Researcher: The target is a zinc ribbon domain-containing protein from Pseudomonadota, possibly just one domain of it. Its site combines strands and loops, which an 84-residue minibinder meets with two helices.

Target: MGSFVSFQCKFCRYEESSIGVGHGKTTSPFLALYRCQHCNTFGSTWIYENKIPRCSSCYDDALTLLPDDVRKVNCPKCGEPGVITPKEGSWE

Starting binder: NKRLRFIYEDGLILARLIRRTLRKMKKGASPAFVREVYKKGMAFVRIIRRNIKANAKSDKKGVRLLRRILRVLERLLRRLAANQ

Modelled complex:
Amino acid sequence: MGSFVSFQCKFCRYEESSIGVGHGKTTSPFLALYRCQHCNTFGSTWIYENKIPRCSSCYDDALTLLPDDVRKVNCPKCGEPGVITPKEGSWE
Amino acid sequence: NKRLRFIYEDGLILARLIRRTLRKMKKGASPAFVREVYKKGMAFVRIIRRNIKANAKSDKKGVRLLRRILRVLERLLRRLAANQ
Repeated sequence: MGSFVSFQCKFCRYEESSIGVGHGKTTSPFLALYRCQHCNTFGSTWIYENKIPRCSSCYDDALTLLPDDVRKVNCPKCGEPGVITPKEGSWE
Repeated sequence: NKRLRFIYEDGLILARLIRRTLRKMKKGASPAFVREVYKKGMAFVRIIRRNIKANAKSDKKGVRLLRRILRVLERLLRRLAANQ
């Protein structure tokens, strides 16, 4: 099932309150978690077999894809240690 | 300039996802899934508009493609919002 995660940097004001990740009822498309190297944000993007993953905010393809269950990360804006936190809720 | 063509092709893929989502809403698609499709769709429309503005003088052919897909996506997103 799909889930949601959040991120709130404790050192700067950067946050993402809700990022959908994972699979719904079908195996395709699904949402992959990423860090965008161009705009320095966390987000998720739809993954299709023959589509280049692109940042949902800036369309750049310089993404670092992250495991859906990653927790310990660096803030993409300021570089300080942070945590991606599971949220309650699911999607299908 | 390949970038505008890639945006156009991704727009076609997104349009298919939105159409499929509209059909699934009759079967009780997850409201959270529908909101996520809408959120991603609106973000993509913003990407299209920025690229139309940035390339209006330098790539008229690519901009025409983007205007075409923009109209399609805006119509589909309005339908999605009306059913939420």

Modeller: None of these binders has been made or tested, so all structures and binding effects are predictions. Each candidate mutates the baseline, the best binder so far.

Researcher: Ile47, in helix 2, rests against target Ser57 and Tyr59. Assess whether I47F damages binding.

Modeller: It does; predicted binding suffers badly. No reliable bound arrangement emerges, perhaps because a rigid ring cannot fit where the smaller, branched isoleucine sits.

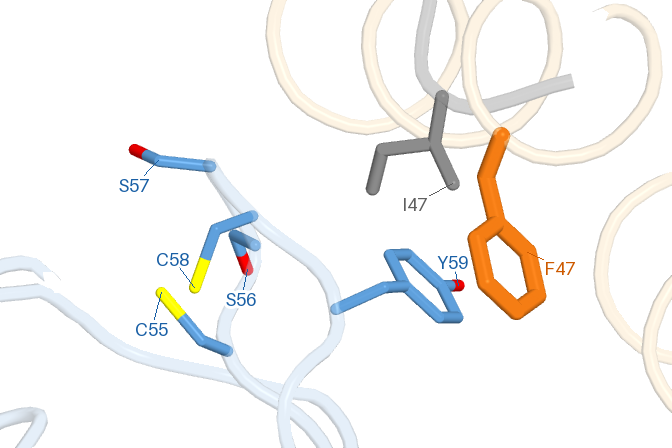
I47F is shown with the old side chain gray, the new one orange and target residues, including Ser57 and Tyr59, blue. Dashes in these pictures mark polar contacts in a single prediction; the discussion ignores those that don't recur across predictions.

Researcher: Arg3, in helix 1, hydrogen-bonds to target Cys58's backbone but lies near the target's similarly charged Arg54. Does R3K weaken or strengthen the grip?

Modeller: It weakens the predicted grip. Lysine only grazes target Tyr59 and loses the backbone bond, which probably needs arginine's longer reach.

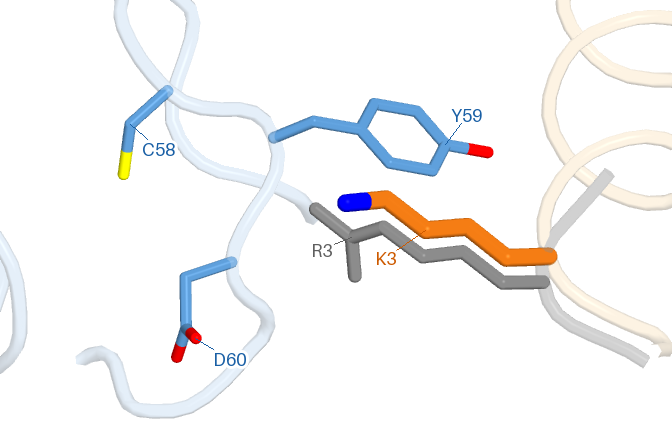
R3K is shown with target Cys58, Tyr59 and Asp60.

Researcher: Leu17, in helix 1, touches target Trp46, while Lys40, in helix 2, contacts and hydrogen-bonds to target Ser44. Identify the impact of L17Q+K40Q.

Modeller: Predicted binding strength falls sharply. Gln17 hydrogen-bonds to target Tyr48, and Gln40 to target Ser44 and Ser56. These bonds may not repay the loss of a hydrophobic contact and a positive charge, though neither mutation can be blamed alone.

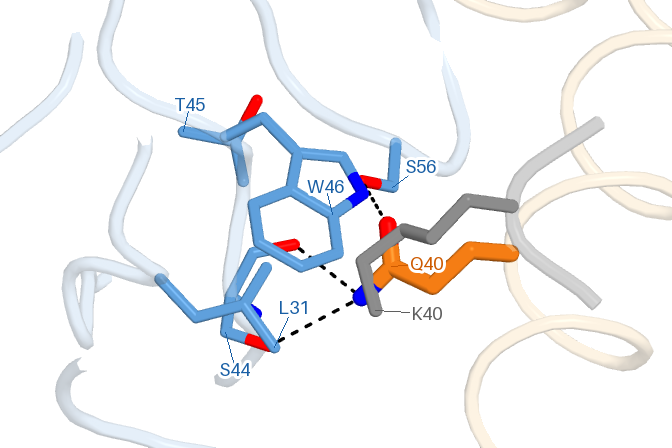
K40Q is shown with target Ser44, Trp46 and Ser56.

Researcher: Glu36, in helix 2, lies against target Leu31. Does E36R damage binding?

Modeller: It does, severely, in the prediction. The binder finds no convincing placement, so the longer side chain or reversed charge may be unsuitable here.

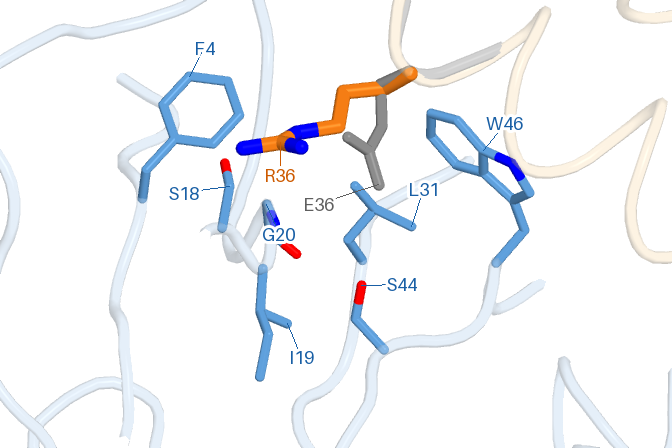
E36R is laid onto the earlier design's pose near target Phe4, Gly20 and Leu31.

Researcher: Would K40R, replacing the lysine bonded to target Ser44, weaken or strengthen the grip?

Modeller: It greatly weakens the modelled grip and leaves the docking uncertain. With charge preserved, arginine's broader tip is a plausible cause. The starting binder remains the baseline.

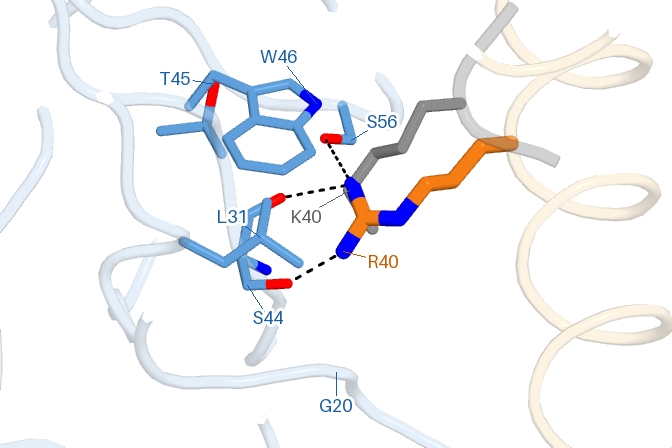
K40R is shown with target Leu31, Ser44 and Trp46.

Researcher: Phe6, in helix 1, hydrogen-bonds through its backbone to target Tyr59. Identify the impact of F6R.

Modeller: Predicted binding strength increases, making this the baseline. The backbone bond persists, and binder Ala32 gains contact with target Trp91. Yet Arg6 sits near the target's positive Arg54, so the local contacts don't explain the gain.

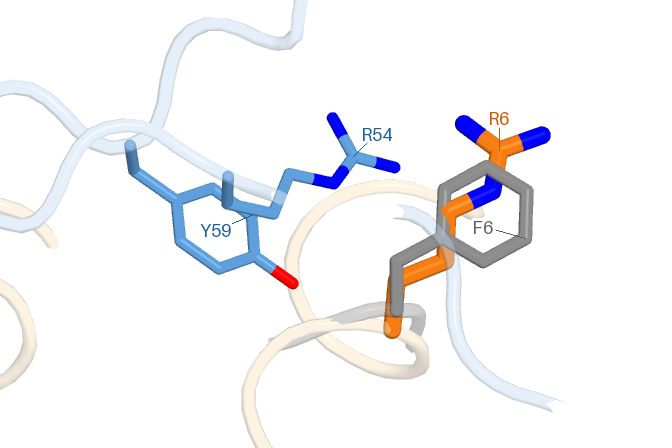
F6R is shown with target Arg54 and Tyr59.

Researcher: Ile13, in helix 1, touches target Tyr48 and Lys51. Phe33, in helix 2, meets target Trp46, Trp91 and Glu92. Assess whether I13R+F33Y damages binding.

Modeller: It doesn't; predicted binding improves, and both mutations carry forward. Arg13 keeps the same partners, and Tyr33 keeps the tryptophans. Binder Ser30 now hydrogen-bonds to target Ser90's backbone and takes over from binder Ala32 against target Trp91. That end of the interface may sit better, though this candidate cannot separate the mutations.

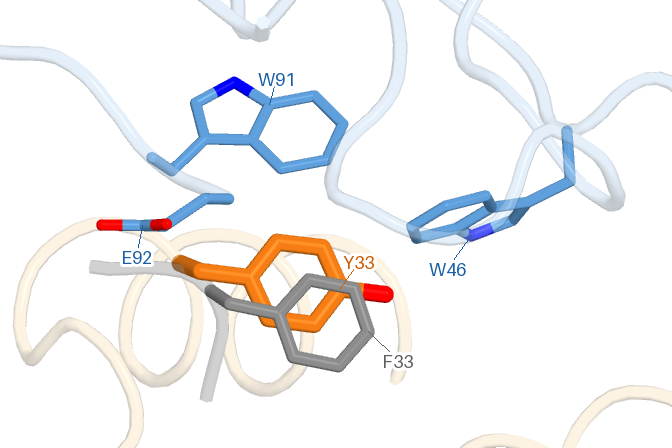
F33Y is shown with target Trp46, Trp91 and Glu92.

Researcher: Arg13 now lies against target Tyr48 and Lys51. Does the reversal R13I weaken or strengthen the grip?

Modeller: Neither; the predicted grip is essentially unchanged, so the baseline keeps Arg13. Isoleucine touches the same residues, suggesting that either hydrocarbon stretch serves and that F33Y supplies most of the preceding gain.

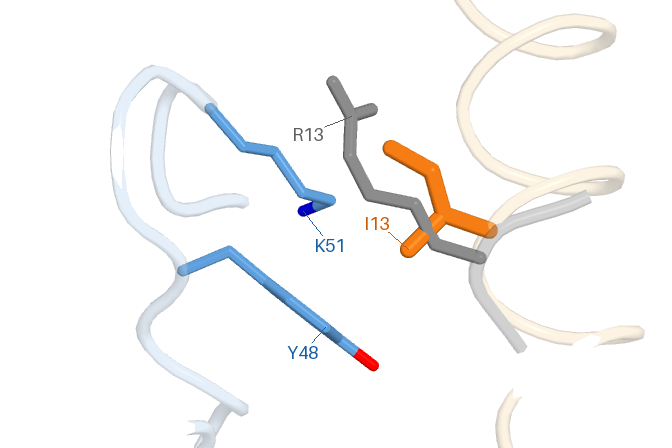
R13I is shown with target Tyr48 and Lys51.

Researcher: In this baseline, Glu36 touches target Phe4 and Gly20, hydrogen-bonding to the latter's backbone. What impact does E36Y have?

Modeller: Computed binding strength is about the same, and Glu36 stays. Tyrosine spreads across target Phe4, Ser18, Ile19, Gly20 and Leu31 and bonds to target Ser44. However, binder Lys39 and Lys40 lose hydrogen bonds to target Ser18 and Ser44, respectively, so gains and losses may cancel.

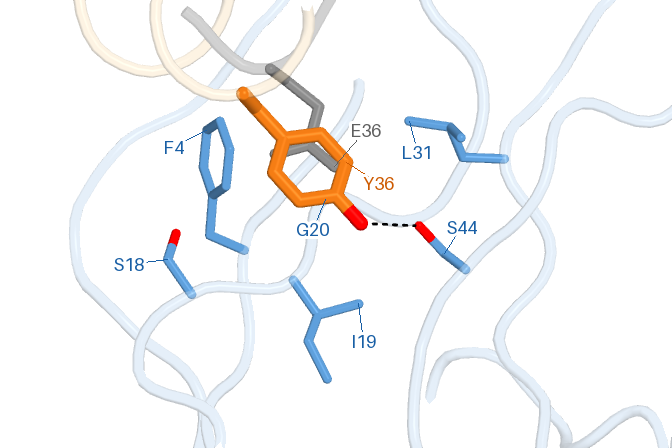
E36Y is shown with target Phe4, Gly20, Leu31 and Ser44.

Researcher: Asp10, in helix 1, forms a salt bridge with target Lys51 and a hydrogen bond with target Tyr59. Assess whether D10W damages binding.

Modeller: It does; predicted binding suffers heavily, with no dependable complex. Tryptophan cannot form the salt bridge and probably crowds this polar spot.

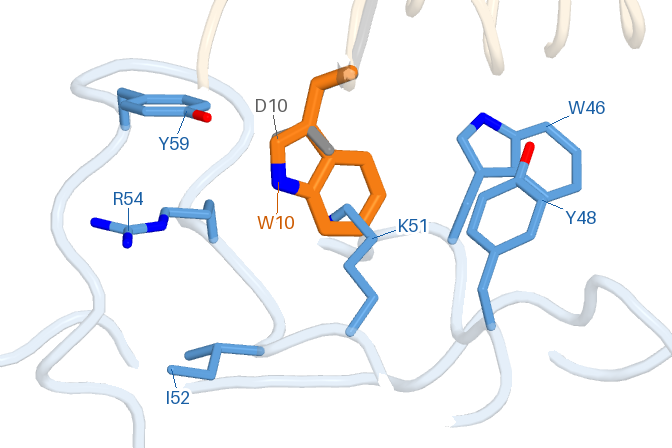
D10W is laid onto the earlier design's pose near target Lys51 and Tyr59.

Researcher: D10Y+I47Y replaces that same aspartate and the isoleucine beside target Ser57 and Tyr59. Is the grip weaker or stronger?

Modeller: Far weaker, by prediction, and the binder's position is unresolved. Their individual effects are unknown, but the result agrees with the other aromatic replacements at both positions.

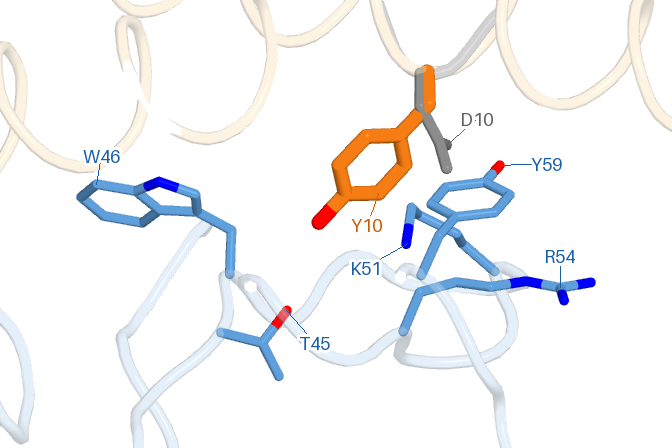
D10Y is laid onto the earlier design's pose near target Trp46, Lys51 and Tyr59.

Researcher: Identify the impact of D10E, which lengthens the acid facing target Lys51 and Tyr59.

Modeller: Expected binding strength drops steeply, again without a trustworthy arrangement. Charge alone appears insufficient: aspartate's short reach probably positions the carboxylate for both partners.

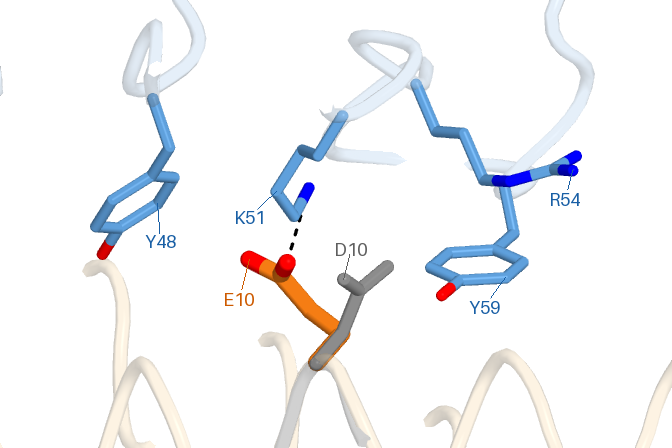
D10E is shown with target Lys51, Arg54 and Tyr59.

Researcher: Ala43, in helix 2, only brushes target Ser56. Does A43F damage binding?

Modeller: It does; modelled binding suffers greatly. Phenylalanine also just brushes that serine, so the contacts leave the loss unexplained.

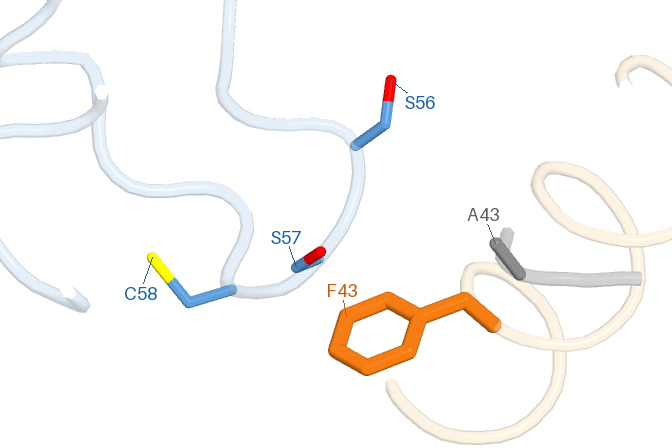
A43F is shown with target Ser56, Ser57 and Cys58.

Researcher: Phe44, in helix 2, leans on target Tyr59. Does F44Y weaken or strengthen the grip?

Modeller: It weakens the predicted grip drastically. The ring contact survives, but binder Ile7 loses its backbone bond to target Tyr59, while binder Asp10 and Ser30 lose packing against target Tyr59 and Trp91, respectively. The added hydroxyl may shift how the binder sits.

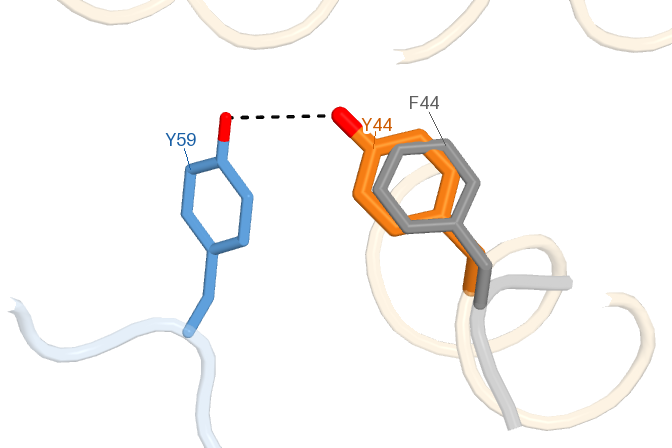
F44Y is shown with target Tyr59.

Researcher: Arg6 bonds through its backbone to target Tyr59 and lies near target Arg54. Identify the impact of the reversal R6F.

Modeller: Predicted binding strength increases, so Phe6 returns to the baseline. It keeps the bond, now nestles against target Tyr59 and removes a likely repulsion. Since the opposite swap helps in the starting binder, the preference may depend on I13R+F33Y, though the contacts don't establish how.

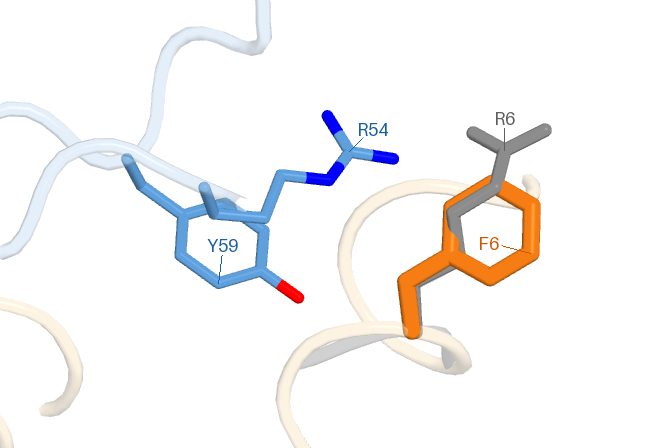
R6F is shown with target Arg54 and Tyr59.

Researcher: Lys24, in helix 1, has no consistent target contact, and Ala43 scarcely reaches target Ser56. Assess whether K24E+A43D damages binding.

Modeller: It doesn't; predicted binding improves, and both mutations are kept. Glu24 meets target Lys25, while Asp43 still only grazes target Ser56. Binder Arg20 gains hydrogen bonds to target Thr26 and the backbone of target Ser28, and binder Tyr33 reaches target His23. Charge attraction may draw this target loop closer, but neither mutation earns separate credit.

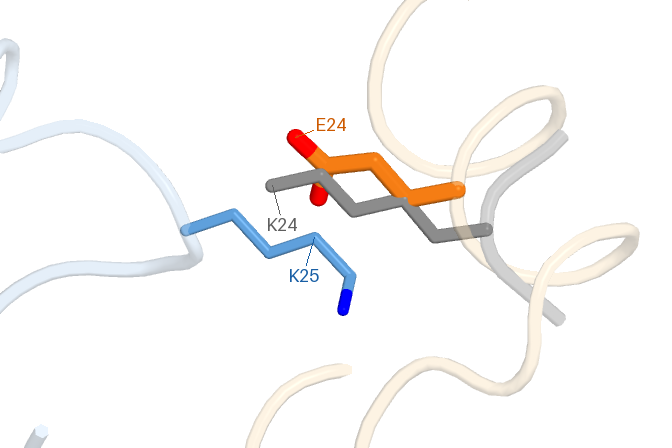
K24E is shown with target Lys25.

Researcher: Which design is best overall?

Modeller: The one carrying I13R+K24E+F33Y+A43D. It is predicted to bind far better than the start, with a confidently modelled interface.

Its sequence: NKRLRFIYEDGLRLARLIRRTLREMKKGASPAYVREVYKKGMDFVRIIRRNIKANAKSDKKGVRLLRRILRVLERLLRRLAANQ

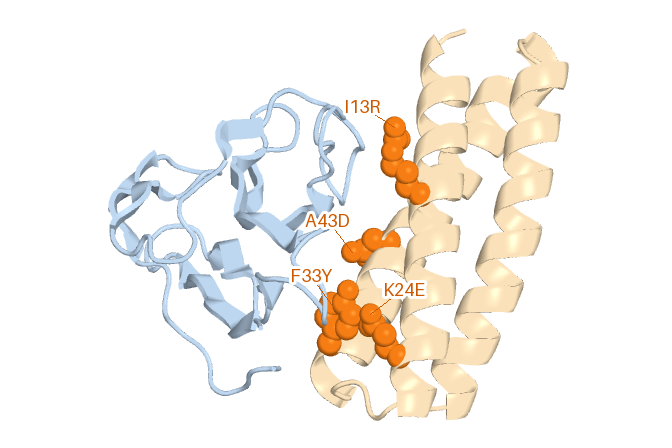
The whole final complex shows the target pale blue, the binder pale orange and the side chains that differ from the start as orange spheres.

Researcher: What does this target want from a binder?

Modeller: The predictions favor a close fit around target Tyr59, with hydrophobic Ile7, Phe44 and Ile47 on the binder. Beside them, they favor the binder's short, acidic Asp10 for target Lys51 and its long Arg3 for target Cys58's backbone.

Around target Trp46 and Trp91, the favored binder has aromatic Tyr33 and nonpolar Leu17 and Val37, with its slender Lys40 bonding to target Ser44. Acids at binder positions 24 and 43 are favored as a pair. Binder position 13 accepts isoleucine or arginine, 36 accepts glutamate or tyrosine, and the preference at 6 appears to depend on context.

On the binder, the predictions disfavor rings at 10, 43 and 47, arginine at 36, and paired glutamines at 17 and 40. They also disfavor R3K, D10E, K40R and F44Y, which suggests that exact length and shape matter even when the chemistry is similar.